# Mutating a minibinder against the resolvase RuvC

The target is the Holliday junction resolvase RuvC from a viral metagenome, possibly a single domain of it.

Target sequence: MRVLAIDPGPELSAWVLWDGETIGGMNISNNQELINNPYLWDLKTCGADVLVVEKIMSYGMTVSTSIFDTVFWTGRFCQAWGGEFFRVPRMEVKMHFCHNSRAKDSNIRQAILDRFEPDLKPRQRPKGILKGVSRDIWAALAVAIYWIDLHGEVKEGSHEI

Starting binder sequence: DDDRLFRIALELARAMQAAQSERELERAFNRIRDEHGDGDDDELEEFFRYYYPELLRYFASKR

Structure prediction before any mutation:
């Protein structure tokens, strides 16, 4: 299973193509450039099976244009995708990696590093399969790993059979 | 509720993709607003008021 994961923002969005083993692509992109990217929205070139987007949390009567912009762009990305998509709450991602609904972004990042690059020294940047991951890309990657961990079939020994 | 706002945003994105004119887009926008609005949800009314100019801007850029 290959996932296109997006952590949407009001102006910039982080995205990752992830298959459970390797990163097929990643960036922090301006939303207008992202929606116009021909490779991500064409199923022949993207190669992802599903779109997974971090769910925007509900807000009360206090309205922020930042929230409206994020919701707007999430709708645009899901429409451009045109295929099967899912939205995942941030709390579910926190519980998955840290068993703690109040986990910080740094705790999730460290859990991912410990899993995929256990030999890194403190303060070392990733050097292996996580090379190049930084900033908000960690959030998109966390969504991708979460999805495949919970909804991907075990490939060991049952490979495509 | 952000599920409601997302569903509306998705319907608006679909309407923007499908519309062949500004008039057609305006009719779709009004229909979607009427289907989801009840007149007493200030957040929802503000979302539609904010979102309509954005829809027009993005629709014009399709050319």
């Amino acid at each position: 299973m290959r996932v296109l994961a997006i952590d949407p923002g009001p102006e910039l969005s982080a995205w990752v193509l992830w298959d459970g083993e390797t990163i097929g692509g990643m960036n922090i992109s301006n939303n207008q450039e992202l929606i116009n990217n021909p490779y991500l929205w064409d199923l022949k070139t993207c190669g992802a099976d599903v779109l997974v987007v971090e769910k925007i949390m509900s807000y009360g009567m206090t309205v922020s244009t930042s929230i409206f912009d994020t919701v707007f762009w999430t709708g645009r990305f899901c429409q451009a995708w045109g295929g099967e998509f899912f939205r995942v709450p941030r709390m579910e991602v926190k519980m998955h990696f840290c068993h703690n609904s109040r986990a910080k972004d740094s705790n999730i990042r460290q859990a991912i590093l410990d899993r995929f690059e256990p030999d890194l020294k403190p303060r070392q940047r990733p050097k292996g399969i996580l090379k190049g991951v930084s900033r908000d890309i960690w959030a998109a990657l966390a969504v991708a790993i979460y999805w495949i961990d919970l909804h991907g079939e075990v490939k060991e020994g049952s490979h495509e059979i | 509720d952000d599920d409601r706002l997302f569903r509306i945003a998705l319907e608006l994105a679909r309407a923007m993709q499908a519309a062949q004119s500004e008039r057609e887009l305006e009719r779709a926008f009004n229909r979607i607003r009427d289907e989801h609005g009840d007149g007493d949800d200030d957040e929802l009314e503000e979302f539609f008021r904010y979102y309509y100019p954005e829809l027009l801007r993005y629709f014009a850029s399709k050319r």

All structures and effects described here come from comparing computer predictions, and none is measured.

## 1. A13D, R14N, M16N and F47L

Q: In the binder's first helix, A13 rests against target R76 and Q79, R14 hydrogen-bonds to Q79, and M16 contacts R76. F47, in the third helix, lies against target F68 and V71. What happens when all four change?

A: The mutant is expected to reduce affinity sharply, and no reliable bound structure emerges. Polar replacements and a lost aromatic ring may weaken the packing, but no single mutation can be blamed.

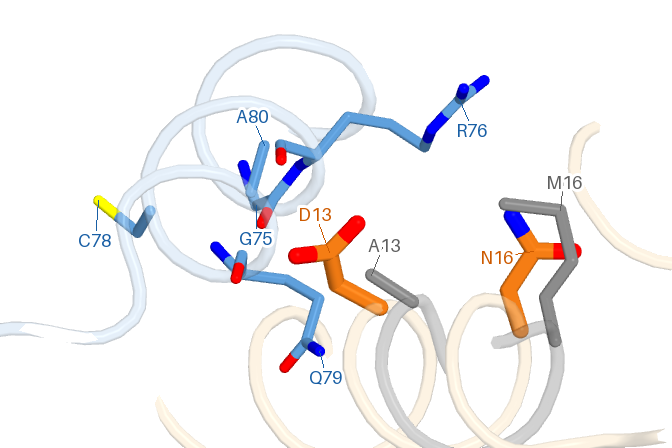
A13D and M16N laid onto the parent's pose near target R76 and Q79, with old side chains gray, new ones orange and target residues blue. Throughout, dashed lines are the polar contacts of just the one model drawn; the discussion ignores those that don't recur across predictions.

## 2. L5Q

Q: Binder L5, in the first helix, only grazes target V71. What does glutamine do here?

A: It is expected to reduce affinity. Q5 brushes target F68 and V71, so the contacts explain little. A polar amide may be a poorer neighbour than leucine for these hydrophobic residues.

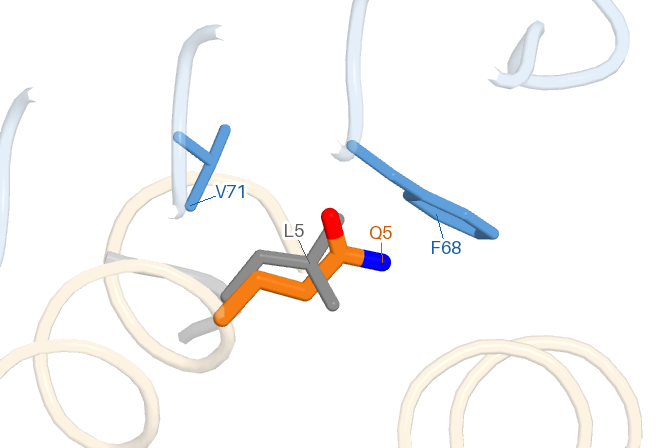
L5Q beside target F68 and V71.

## 3. L10N

Q: Binder L10 nestles against target C78, Q79 and F85. How does asparagine compare?

A: A large reduction in affinity is expected, and the binder can no longer be placed with confidence. This lone mutation suggests that the patch around C78 and F85 needs hydrophobic bulk, which a short amide cannot supply.

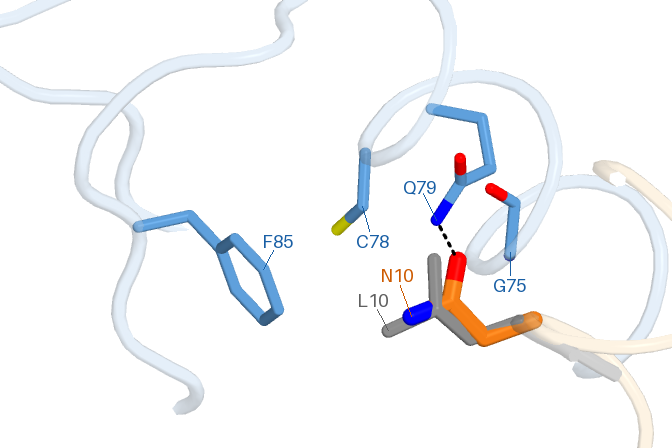
L10N with target G75, C78, Q79 and F85.

## 4. L5S and A13Y

Q: Binder L5 skims target V71, while A13 sits against target R76 and Q79. What follows from shrinking the first and enlarging the second?

A: Expected affinity falls steeply, with no trustworthy pose. Tyrosine may be too large where the helices approach closely, though serine also removes a hydrophobic side chain and the two effects cannot be separated.

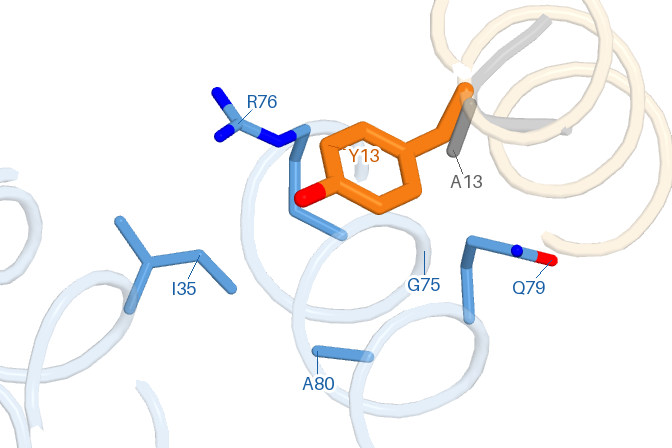
A13Y laid onto the parent's pose near target G75, R76 and Q79.

## 5. A9I and F47L

Q: Binder A9 contacts target V71, and F47 covers both V71 and F68. How do isoleucine and leucine fare in their places?

A: Together they are expected to reduce affinity greatly, leaving the binding arrangement uncertain. Both are hydrophobic, so shape is the likelier problem: isoleucine may crowd the target helix, or leucine may fail to fill the ring's space.

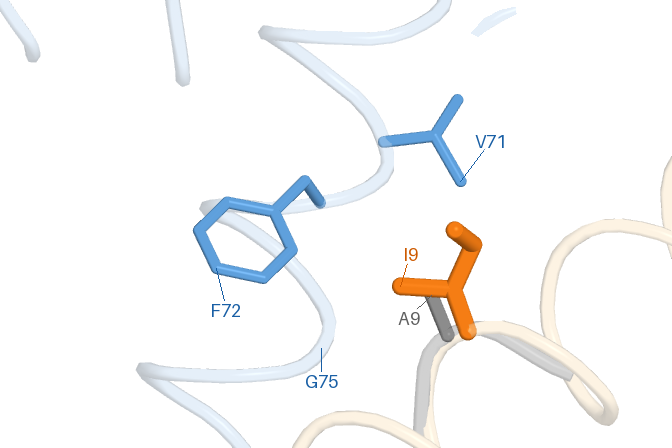
A9I near target V71, F72 and G75.

## 6. D1E and F6M

Q: Binder D1, at the chain's tip, has no lasting target contact, whereas F6 lies among target T74, C78, F85 and R87. What is the effect of glutamate and methionine?

A: The expected result is a severe reduction in affinity, without a dependable model of the complex. F6M is the stronger suspect, since a flexible chain replaces a broad, well-surrounded ring, but it is not tested alone.

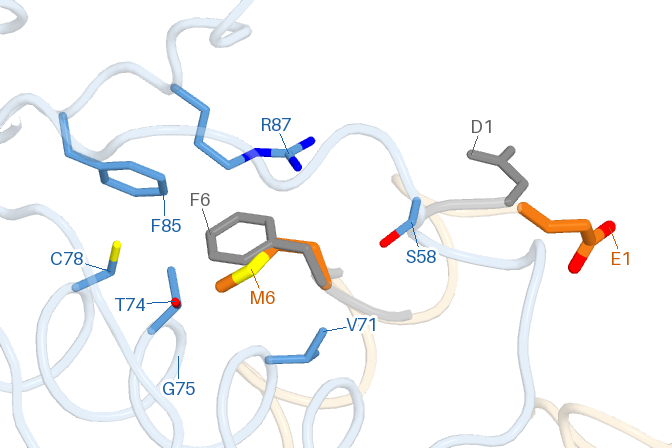
F6M and D1E, with target residues including T74, C78, F85 and R87.

## 7. A13L and Y50F

Q: Binder A13 meets target R76 and Q79. Y50, in the third helix, lies along target T65, F68 and D69 and hydrogen-bonds to D69. What if both become more hydrophobic?

A: This pair is expected to reduce affinity. L13 contacts G75 and R76, with a backbone hydrogen bond to Q79, while F50 keeps its packing but loses the bond to D69.

Elsewhere, binder A9 leaves V71, L10 trades C78 and Q79 for G75, and Q17 gains a hydrogen bond to Q79. Binder E54 also comes near the like-charged D69. The larger residue at 13 may be nudging the first helix out of place.

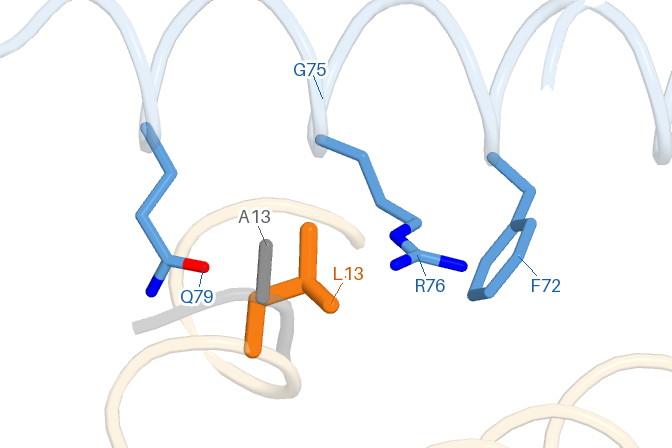
A13L against target G75, R76 and Q79.

## 8. R14L and Q17W

Q: Binder R14 leans on target Q79 and hydrogen-bonds to it, and Q17, a turn further along, just reaches the same residue. How do leucine and tryptophan perform?

A: They are expected to reduce affinity markedly, and the prediction yields no convincing pose. Losing arginine's long polar side chain, fitting in a bulky indole, or both could be responsible.

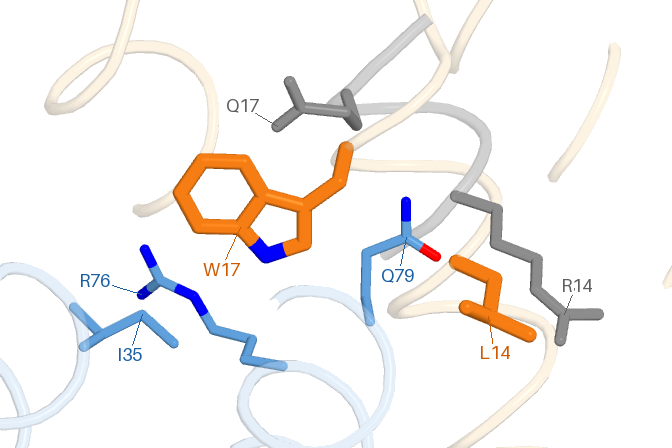
Q17W and R14L near target I35, R76 and Q79.

## 9. D2N and Y50R

Q: Binder D2 touches M57 and S58 in a target loop and hydrogen-bonds to the S58 backbone. Y50 contacts target T65 and F68 and bonds to D69. What do asparagine and arginine bring?

A: Affinity is expected to stay about the same. N2 gives up the old contacts and bonds to the I56 backbone, while R50 retains T65 and F68 and forms a salt bridge with D69. These may be even trades, or a gain may cancel a loss.

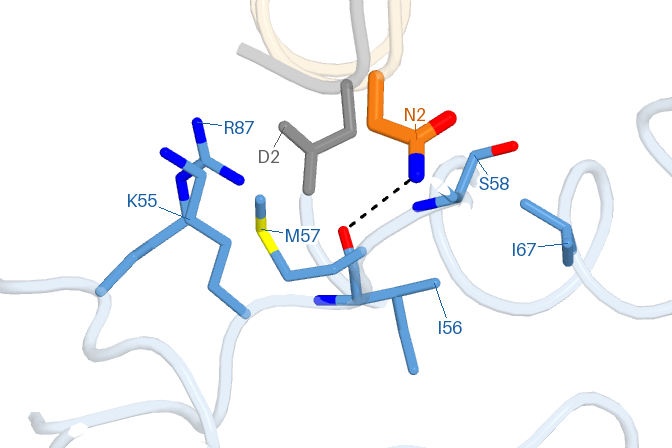
D2N beside target I56, M57 and S58.

## 10. A9G and R14K

Q: Binder A9 rests on target V71, and R14 bonds to target Q79. What comes of glycine and lysine?

A: A reduction in affinity is expected. G9 loses V71 and only skims G75, and K14 touches Q79 without the hydrogen bond. Binder L10 picks up G75, while at target F72, binder Y51 gains a backbone bond and L55 replaces E54 as a contact.

The lost methyl group, glycine's tendency to loosen helices and the missing bond to Q79 could each contribute.

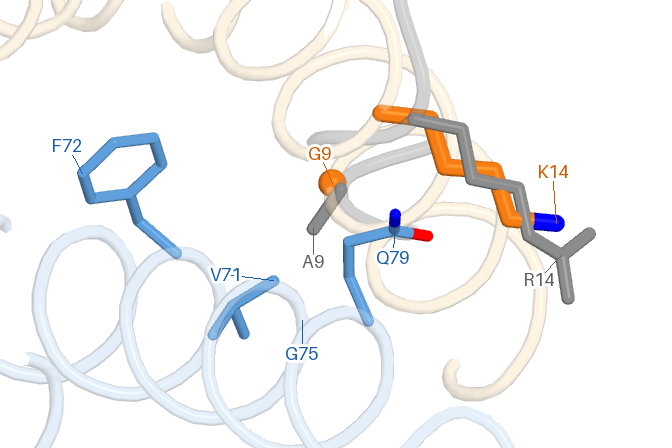
R14K and A9G with target V71, F72, G75 and Q79.

## 11. D2L and E43S

Q: Binder D2 sits against target M57 and S58, and E43, in the third helix, against target V63 and F68. Where do leucine and serine leave the design?

A: Expected affinity is essentially unchanged. L2 loses the hydrogen bond to S58 but contacts I56, M57, S58 and I67, while the short S43 hardly reaches V63 and F68. Packing gained at one site may offset packing lost at the other.

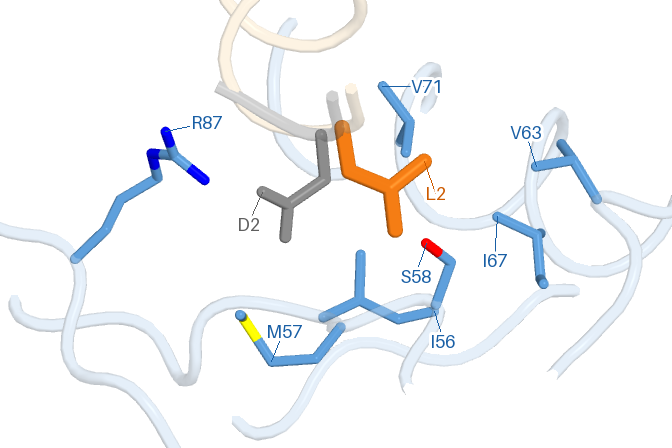
D2L among target I56, M57, S58 and I67.

## 12. F6N

Q: The ring of binder F6 contacts target T74, C78, F85 and R87. What happens with asparagine as the only mutation?

A: It is expected to reduce affinity drastically, and no credible pose remains. A small polar side chain probably leaves this pocket unfilled. Together with the methionine mutant, this points to F6 as an anchor.

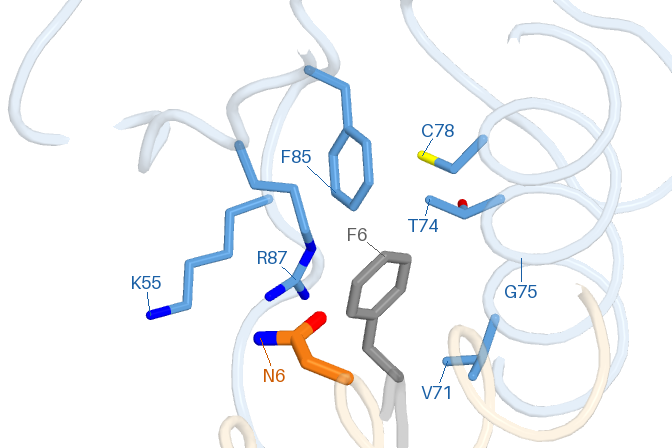
F6N laid onto the parent's pose near target T74, C78, F85 and R87.

## 13. E46R

Q: Binder E46, in the third helix, lies against target F68. What does reversing its charge do?

A: E46R is expected to enhance affinity and is carried forward into the parent sequence. R46 keeps the F68 contact and adds a hydrogen bond to the backbone of target V63. The likely reason is that arginine is long enough to reach this loop and, unlike glutamate, can donate a bond to a backbone carbonyl.

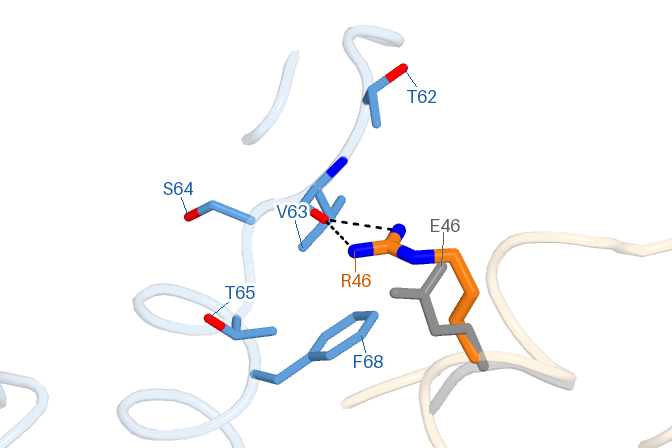
E46R near target V63, T65 and F68.

## 14. F6Y, M16Q, E43Q and F47E

Q: In the new parent sequence, F6 contacts target T74, G75, C78, F85 and R87, and M16 contacts R76. Binder E43 and F47 both touch target F68, and E43 also touches V63 and bonds to its backbone. How does this set of replacements fare?

A: A major reduction in affinity is expected, and the binder finds no well-defined position. A charge at 47 beside hydrophobic F68 is a plausible cause, as is an extra hydroxyl in the pocket at 6, but four simultaneous mutations leave the matter open.

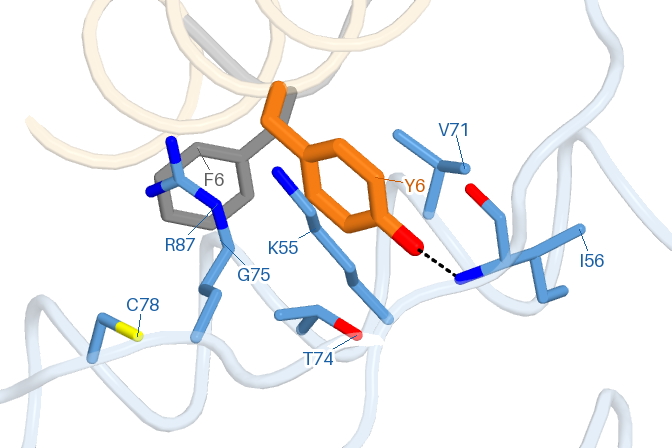
F6Y with target residues including T74, G75, C78 and R87.

## 15. D2L and Q17Y

Q: Binder D2 contacts target M57 and hydrogen-bonds to S58, while Q17 now rests on target Q79. What do leucine and tyrosine do together?

A: They are expected to enhance affinity, and both join R46 in the parent sequence. L2 spreads across target I56, M57, S58, V63 and I67, and Y17 stays on Q79.

Leucine probably suits this largely hydrophobic patch, and E43S may have masked that in mutant 11. However, Y17 could contribute too, and neither mutation is tested alone.

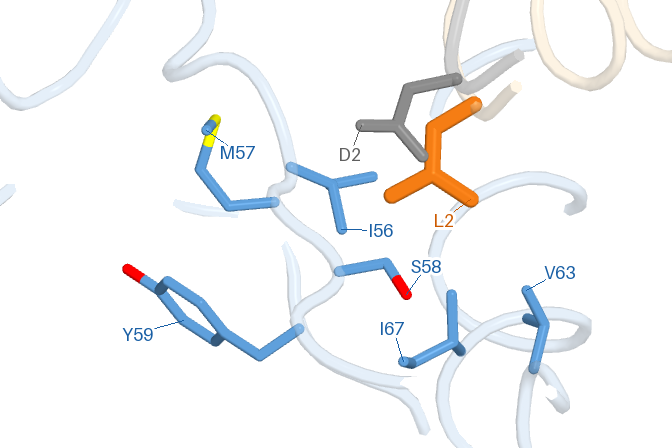
D2L among target I56, M57, S58, V63 and I67.

## 16. A13S, E26L, Y50F and E54K

Q: Binder A13 contacts target R76 and Q79, and E26, in the second helix, has no stable target contact. Y50 lies on target T65 and F68 and bonds to D69, while E54 touches target F72. What is the combined effect?

A: The mutant is expected to enhance affinity, and all four mutations are kept. S13 preserves alanine's contacts, L26 remains off the interface, and F50 keeps its packing without the hydrogen bond. K54 still touches F72 and gains a salt bridge with D69.

Lysine may give D69 a partner in place of the lost hydroxyl, whereas mutant 7 left a negative charge beside it. No mutation here can be credited individually.

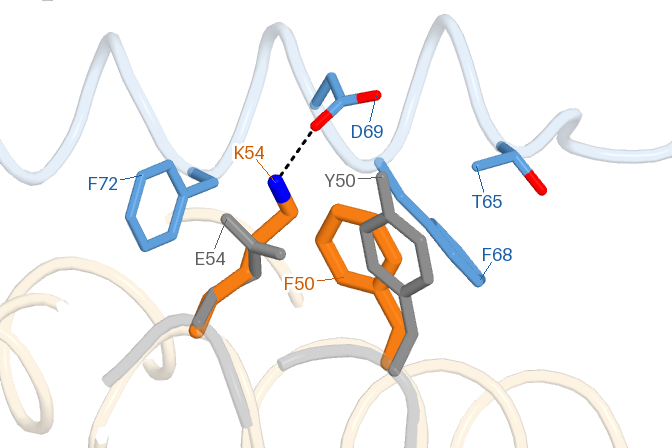
Y50F and E54K with target T65, F68, D69 and F72.

## The final design

Mutant 16 is the best design overall. It carries D2L, A13S, Q17Y, E26L, E46R, Y50F and E54K, has a confidently predicted interface, and is expected to have much higher affinity than the starting binder.

Final sequence: DLDRLFRIALELSRAMYAAQSERELLRAFNRIRDEHGDGDDDELERFFRFYYPKLLRYFASKR

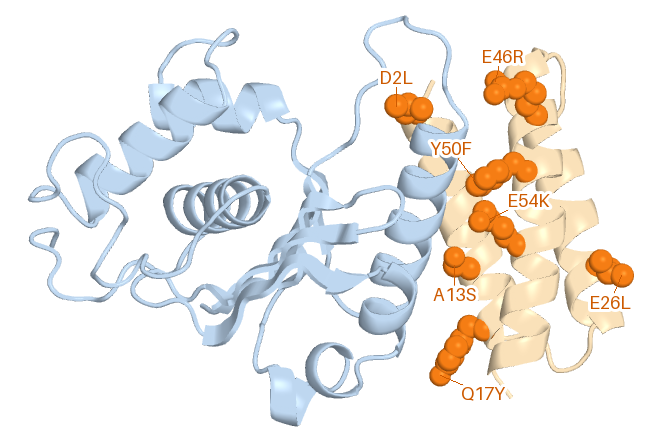
The final complex, with the target pale blue, the binder pale orange and side chains that differ from the start as orange spheres.

## What this target wants from a binder

On the binder's first helix, the predictions favor phenylalanine at 6 and leucine at 10 against target C78 and F85, with leucine at 5 beside F68. They also favor leucine at 2 for the patch around target I56 and I67, though only in combination with other mutations. Binder R14 and Y17 flank target Q79, and M16 meets R76. D3 forms salt bridges with target K55 and R87 but is never varied.

On the third helix, the favored design covers target F68, V71 and F72 with the aromatic residues F47, F50, Y51 and Y58. Arginine at 46 reaches the target's V63 backbone, and lysine at 54 pairs with D69.

The predictions argue most directly against polar amides at 5, 6 and 10. Mutants with several changes also caution against replacing F47 or R14 and against bulk at the close-set positions 9 and 13, where alanine at 9 and alanine or serine at 13 fit best.